Engineer: How does an antibody grip a mostly helical patch that mixes greasy side chains, charges and exposed backbone? The target is the bacterial tellurite resistance protein TerB.

Target sequence: MAQWRDVAKAFALADGHISQKEVDVLRKALFADGRISKSELDFLKEIKKEATSSVQLLDALIADCEKSLD

Starting Fv: VH: EVQLVQSGAEVKKPGESLKISCKGSGYNFTSYPIGWVRQMPGKGLEWMGDIQPNIGFTTYSEKFKVQVTISADKSISTAYLQWSSLKASDTAMYYCARVRVRDEEALLMLFDYWGQGTLVTVSS VL: DIVMTQTPLSLSVTPGQPASISCRSSQSVEVFAGFHILHWYLQKPGQSPQLLIYKVSNRASGVPDRFSGSGSGTDFTLKISRVEAEDVGVYYCSQGFVISATFGQGTKVEIK

Structure prediction before any mutation:
Amino acid sequence: MAQWRDVAKAFALADGHISQKEVDVLRKALFADGRISKSELDFLKEIKKEATSSVQLLDALIADCEKSLD
Amino acid sequence: EVQLVQSGAEVKKPGESLKISCKGSGYNFTSYPIGWVRQMPGKGLEWMGDIQPNIGFTTYSEKFKVQVTISADKSISTAYLQWSSLKASDTAMYYCARVRVRDEEALLMLFDYWGQGTLVTVSS
Amino acid sequence: DIVMTQTPLSLSVTPGQPASISCRSSQSVEVFAGFHILHWYLQKPGQSPQLLIYKVSNRASGVPDRFSGSGSGTDFTLKISRVEAEDVGVYYCSQGFVISATFGQGTKVEIK
Repeated sequence: MAQWRDVAKAFALADGHISQKEVDVLRKALFADGRISKSELDFLKEIKKEATSSVQLLDALIADCEKSLD
Repeated sequence: EVQLVQSGAEVKKPGESLKISCKGSGYNFTSYPIGWVRQMPGKGLEWMGDIQPNIGFTTYSEKFKVQVTISADKSISTAYLQWSSLKASDTAMYYCARVRVRDEEALLMLFDYWGQGTLVTVSS
Repeated sequence: DIVMTQTPLSLSVTPGQPASISCRSSQSVEVFAGFHILHWYLQKPGQSPQLLIYKVSNRASGVPDRFSGSGSGTDFTLKISRVEAEDVGVYYCSQGFVISATFGQGTKVEIK
């Protein structure tokens, strides 16, 4: 089975549309151990590039990740 | 020896506030979410919500999100479940449980260690 | 929400005999190919729940090999090959992914 990132990405991008529910899933997955890494931030930016609509919902999450960067 | 130790039983009247606690030891408390699970008398288990204690991020079940507040104090390795105004229907056993976190399994809602429970009785 | 339905709700077993508990979900609990979010817990009388089986078939640490889990899609089974007195209690299946979790109603296992 692929890493949790592959699962979260597939769930979040199933139809290319980012909803608040998908942002909540990504946020909880990324902060599950209470820390954020640069590679996790890069993963989130990748999702933003691949989404086709409602990508602005990710901006608050990206900002939170940037503030929490180890 | 992971342990979750909960505060003692409570007997309350409707309308009173209450905050019960769950103290974690034997592991890095801030690295694991803590969930809360209700068990009404003679009934099954209901997930209420959880908190990641390092960053304070909470997730609530839709059923409970306006009924309780989940919080944590990471300096004393303690999570809390709180009511501002208890109802008789809040009479139940309340468990805290640790959410297992691993690279490939971090997204599972998998409760690997449980507290002993806190019995809350709300009656006139 | 995904509803988890257990059958039977109560089970009386002669010691040494097998037991089987069914859990059915209202929707598939397969999040990604081969990634099933189905777990089992045991709550012994007067005790807290304890993790028994995770991801369908993986035994938690310290769980005897007489316990096994199987299934896929919406249909899952917990089997106890030989019930012992210490196995009495209520068995719960659960599913959960990231922002939610739900439990079945529980199956009470007793010794007759």

Analyst: It must cover nonpolar surface while giving buried polar groups partners. Every structure here, and every verdict on binding, is computed rather than measured. Numbering runs sequentially along each chain. Binder residues are marked heavy or light, and the rest are TerB's. The template is the best design so far.

Engineer: Does heavy Q52R/D103F with light F35M make the binder stickier?

Analyst: No, it is predicted to be less sticky. In the template, heavy Gln52 hydrogen-bonds to Ala32's backbone, light Phe35 rests on Val7, and heavy Asp103 has no steady partner. The mutant cannot be placed reliably, and no single swap can be blamed.

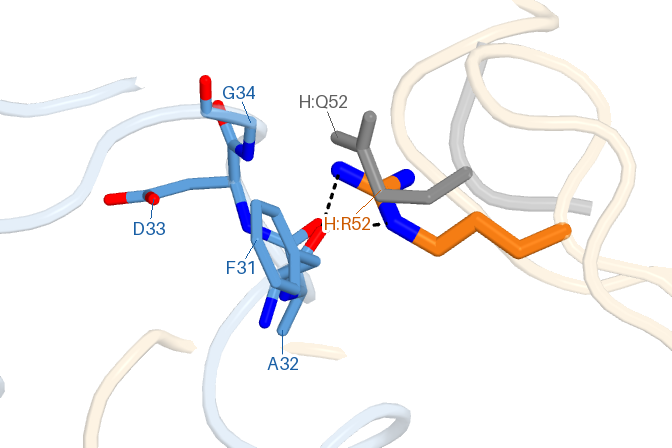
Heavy Q52R, old side chain gray and new orange, with target Phe31, Ala32, Asp33 and Gly34 in blue. Only one of the repeated predictions is pictured each time, with dashes for its possible hydrogen bonds; a bond that most other predictions lack is treated as absent in the text.

Engineer: Rank heavy G56S/E105Y with light F32Y against the template.

Analyst: The mutant's predicted binding is far stronger, and it becomes the template. Light Phe32 touched Ala10, whereas tyrosine also reaches Asp6 and Val7. Neither heavy swap makes steady contact, though heavy Gln52 and heavy Asn54 move their hydrogen bonds to Phe31's backbone. Broader aromatic coverage may help, but the swaps' effects cannot be separated.

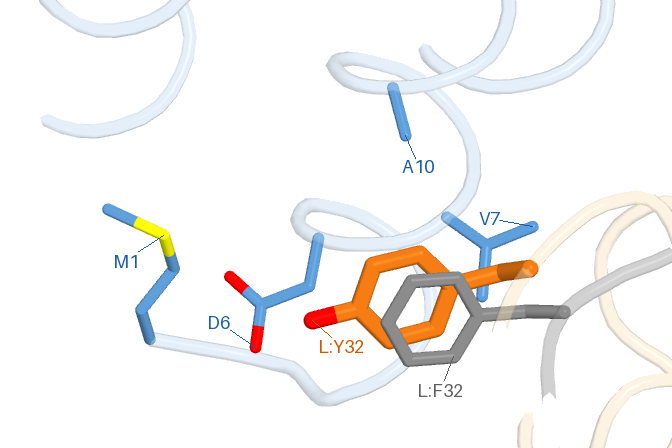
Light F32Y with target Asp6, Val7 and Ala10.

Engineer: What happens with heavy I55T?

Analyst: Predicted binding decreases. Isoleucine lies against Arg27 and Phe31, while the smaller, more polar threonine meets only Gly34. Both hydrogen bonds to Phe31's backbone also go, suggesting a looser hold on that helix end.

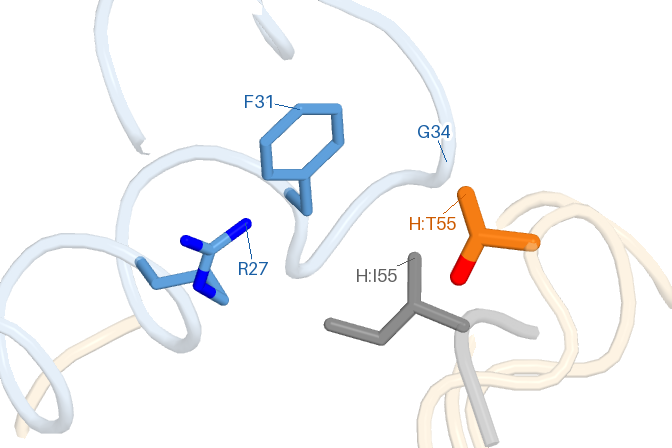
Heavy I55T with target Arg27, Phe31 and Gly34.

Engineer: Is it correct that light A33G outperforms the template?

Analyst: Yes, it is predicted to, and the swap is kept. Neither residue holds the target, but neighbouring light Tyr32 trades Asp6 for Phe11. Glycine's flexibility may let that ring settle on a more hydrophobic partner.

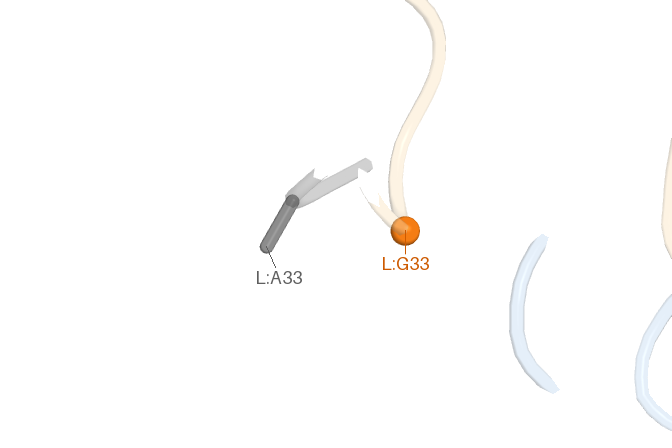
Light A33G, with no target residue close enough to draw.

Engineer: Does heavy T59W/Y105V make it stickier?

Analyst: No, far less sticky in the prediction. Heavy Thr59 hydrogen-bonds to Lys28 and heavy Tyr105 leans on Gln3, but the mutant has no dependable placement. Tryptophan may crowd the lysine, though that swap is not isolated.

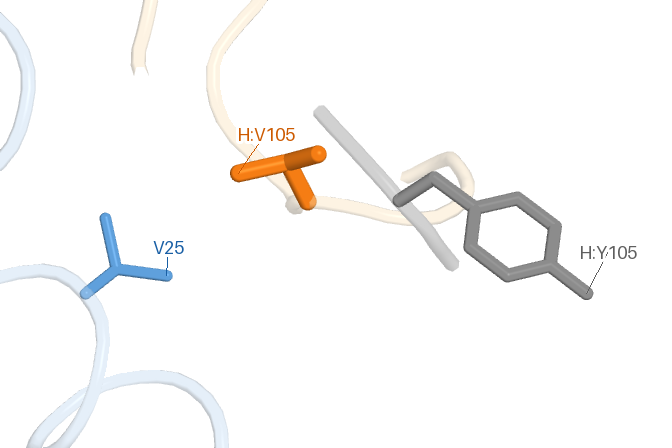
Heavy Y105V with target Val25, the old binder overlaid on the new pose.

Engineer: Which binds more strongly, light F97Y or the template?

Analyst: The template, as modelled. Light Phe97 touches Phe11 and Val25, and tyrosine keeps only Phe11. Its hydroxyl probably suits this greasy spot poorly.

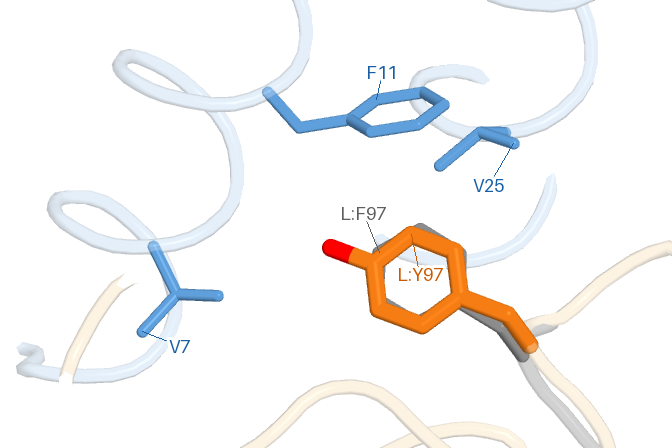
Light F97Y with target Val7, Phe11 and Val25.

Engineer: Suppose light F97I goes in instead. What happens?

Analyst: Computed binding drops. Isoleucine holds neither Phe11 nor Val25, and light Tyr32 loses Phe11 too. A new salt bridge from heavy Arg102 to Glu40 apparently cannot compensate. A short, branched side chain seems to lack the ring's reach.

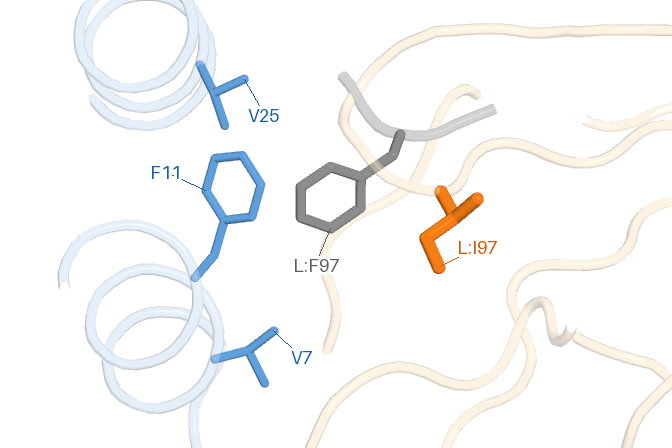
Light F97I with target Val7, Phe11 and Val25.

Engineer: Does heavy T59S/Y105G with light I99P outperform the template?

Analyst: No, it is predicted to underperform. Serine preserves the hydrogen bond to Lys28, but glycine only grazes Gln3, where tyrosine rested. Proline makes a backbone hydrogen bond to Lys28 while giving up isoleucine's contacts with Lys21, Asp24 and Val25. Lost side-chain coverage is a plausible cause.

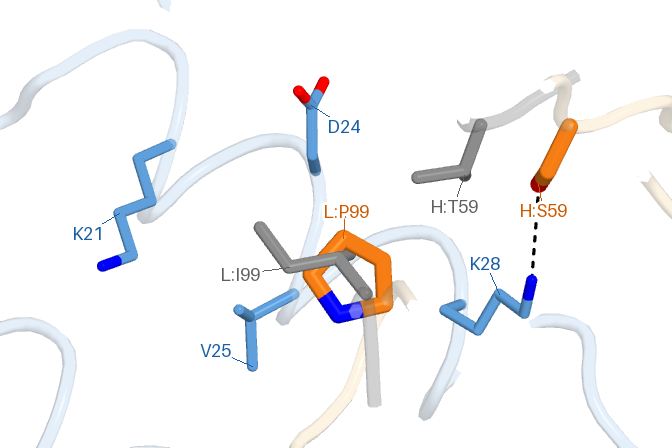
Light I99P and heavy T59S with target Lys21, Asp24, Val25 and Lys28.

Engineer: Is light F97M stickier?

Analyst: No, it is modelled as far less sticky. Methionine loses the ring's contacts with Phe11 and Val25, and adjacent light Val98 releases Lys28. Alongside tyrosine and isoleucine, this suggests the position needs phenylalanine's flat, nonpolar shape.

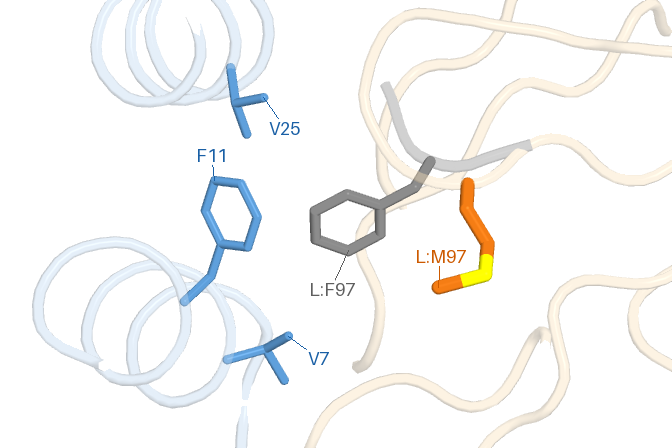
Light F97M with target Val7, Phe11 and Val25.

Engineer: How does heavy N54I with light F97M rank?

Analyst: The template is predicted to bind more strongly. Heavy Asn54's hydrogen bond to Phe31's backbone gives way to simple contact with Gly34, and methionine again misses Phe11 and Val25. The setback is milder than with methionine alone, so the heavy swap is not clearly harmful.

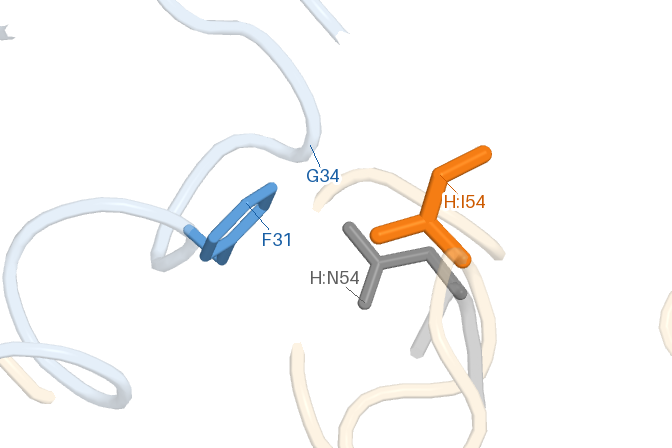
Heavy N54I with target Phe31 and Gly34.

Engineer: What does heavy P33F/I55T do?

Analyst: Predicted binding increases, and both swaps enter the template. Heavy Pro33 had no steady contact, whereas phenylalanine lies against Lys28, whose long hydrocarbon stem can suit a ring. Heavy Thr55 keeps Phe31 but loses Arg27, and heavy Asn54 returns to Gly34's backbone. Since I55T alone hurt an earlier template, phenylalanine may drive the gain, but it is never tested alone.

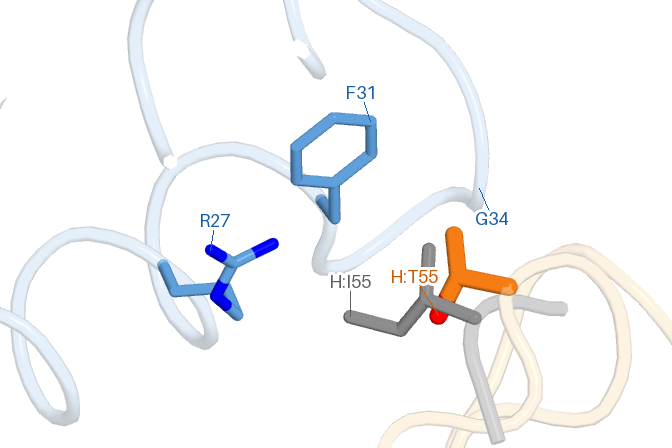
Heavy I55T with target Arg27, Phe31 and Gly34.

Engineer: Is it fair to say heavy V101A outperforms this template?

Analyst: No, it falls far short in the prediction. Valine spans Lys28 and Ala32, while alanine reaches only Lys28. Removing two methyl groups probably leaves a gap.

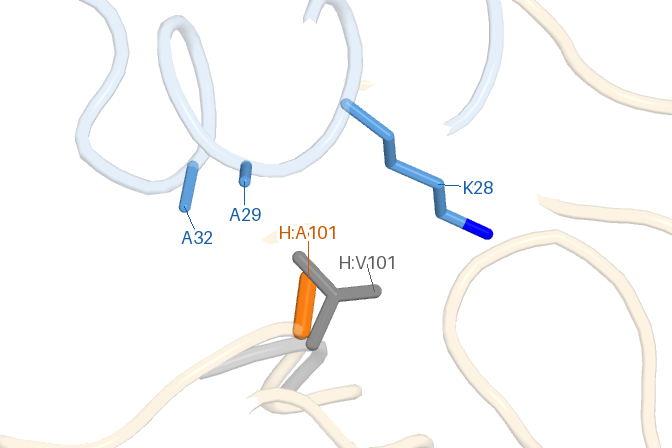
Heavy V101A with target Lys28, Ala29 and Ala32.

Engineer: Does heavy T59I make it stickier?

Analyst: No, it is expected to be far less sticky. Threonine both touches and hydrogen-bonds to Lys28, and with isoleucine no convincing complex emerges. A small hydroxyl side chain seems important: the serine mutant kept that bond, while the tryptophan mutant also lacked a reliable fit.

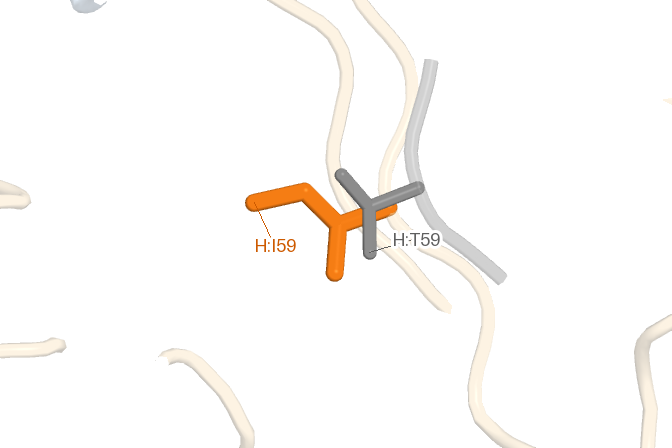
Heavy T59I, the old binder overlaid on the new pose, with no target residue close enough to draw.

Engineer: Rank heavy F33M/D103S/E104I against the template.

Analyst: The template's computed binding is far stronger. Methionine keeps phenylalanine's Lys28 contact and adds Ala32, and serine skims Trp4 as aspartate did. Heavy Glu104 forms backbone-to-backbone hydrogen bonds with Gln3 and Trp4, but isoleucine retains only Trp4. Heavy Thr59 also loses its bond to Lys28. Those lost bonds may matter, though no single swap is implicated.

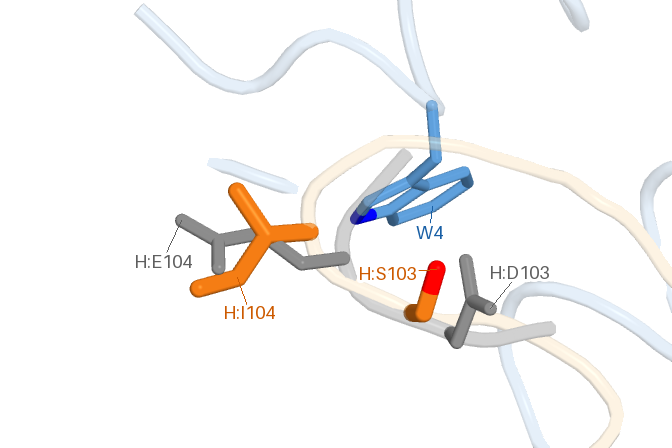
Heavy D103S/E104I with target Trp4.

Engineer: What happens with heavy Y105D/A106S?

Analyst: Predicted binding stays about level, so the template stands. Aspartate only brushes Gln3, where tyrosine made firmer contact, and serine, like alanine, hardly meets Trp4. Both positions look peripheral enough to accept polar groups.

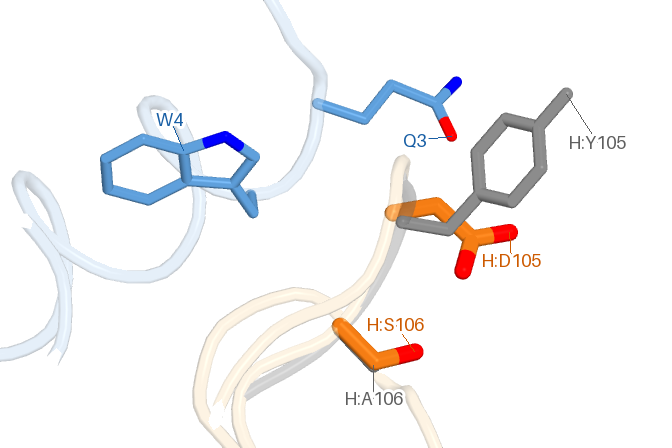
Heavy Y105D/A106S with target Gln3 and Trp4.

Engineer: Does light V98Q outperform the template?

Analyst: No, it underperforms as modelled. Valine nestles against Val25 and Lys28, and its backbone hydrogen-bonds to the lysine. Glutamine instead meets Phe11, which light Phe97 loses. The longer polar side chain appears to shift the loop.

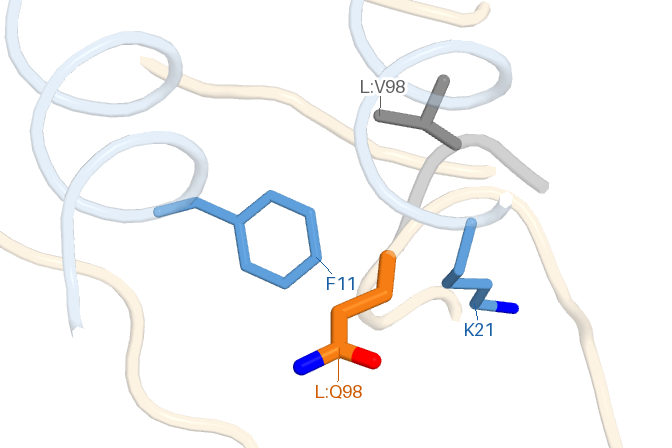
Light V98Q with target Phe11 and Lys21, the old binder overlaid on the new pose.

Engineer: Is heavy Q52N/F57I/Y105F stickier?

Analyst: No, less sticky by prediction. Asparagine bonds to Phe31's backbone, which glutamine only grazed, and heavy Phe105 keeps tyrosine's contact with Gln3. Heavy Phe57 covered Asp24, Arg27 and Lys28, whereas isoleucine covers Arg27 and Phe31. Uncovering the lysine may outweigh the new bond, although the swaps are entangled.

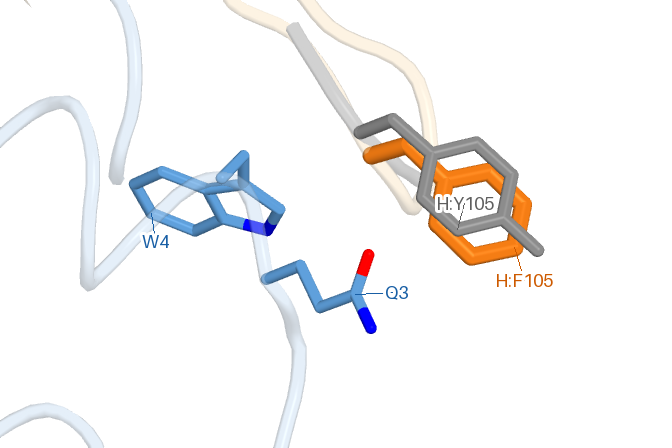
Heavy Y105F with target Gln3 and Trp4.

Engineer: Which is stronger, heavy D50G or the template?

Analyst: The template, by a large predicted margin. Heavy Asp50 forms a salt bridge with Lys28, and the glycine mutant finds no trustworthy binding arrangement. Enclosing a lysine without its countercharge is probably costly.

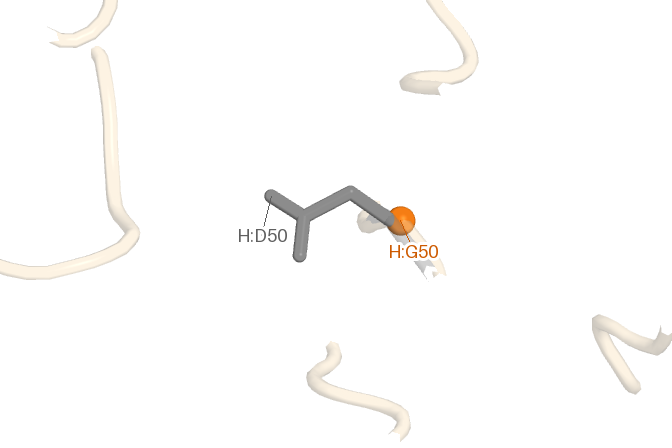
Heavy D50G, the old binder overlaid on the new pose, with no target residue close enough to draw.

Engineer: Which design is best overall?

Analyst: The one carrying heavy P33F/I55T/G56S/E105Y and light F32Y/A33G. It is predicted to bind far better than the start, with a confidently modelled interface.

Final Fv: VH: EVQLVQSGAEVKKPGESLKISCKGSGYNFTSYFIGWVRQMPGKGLEWMGDIQPNTSFTTYSEKFKVQVTISADKSISTAYLQWSSLKASDTAMYYCARVRVRDEYALLMLFDYWGQGTLVTVSS VL: DIVMTQTPLSLSVTPGQPASISCRSSQSVEVYGGFHILHWYLQKPGQSPQLLIYKVSNRASGVPDRFSGSGSGTDFTLKISRVEAEDVGVYYCSQGFVISATFGQGTKVEIK

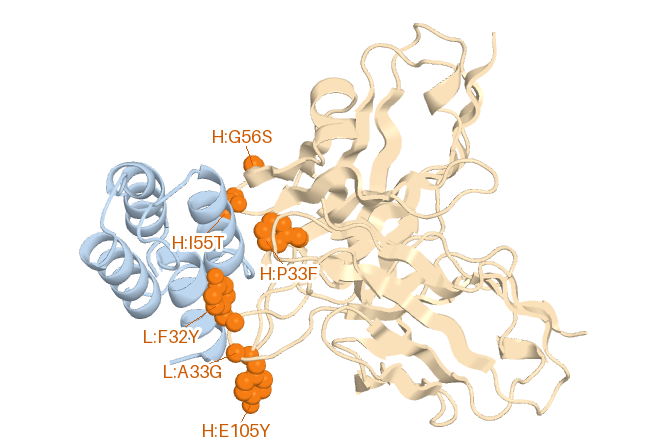
The final complex, target pale blue and binder pale orange, with side chains that differ from the start as orange spheres.

Engineer: So what does this target want from a binder?

Analyst: The predictions favor a fitted pocket around Lys28: a negative charge from heavy Asp50, a small hydroxyl side chain at heavy Thr59, aromatic walls from heavy Phe33 and heavy Phe57, and compact hydrophobes at heavy Val101 and light Val98.

For the greasy surface of Val7, Ala10, Phe11 and Val25, they favor light Phe97, light Ile99, and light Tyr32 with glycine beside it. Heavy Glu104's backbone and heavy Leu107 hold the Trp4 region, heavy Arg102 pairs with Glu40, and heavy Asn54 meets exposed backbone at Gly34.

They argue against removing the lysine's countercharge, adding bulk at heavy 59, shrinking heavy 101, putting a long polar residue at light 98, or replacing light Phe97, even conservatively. Heavy 105 and 106 appear more forgiving.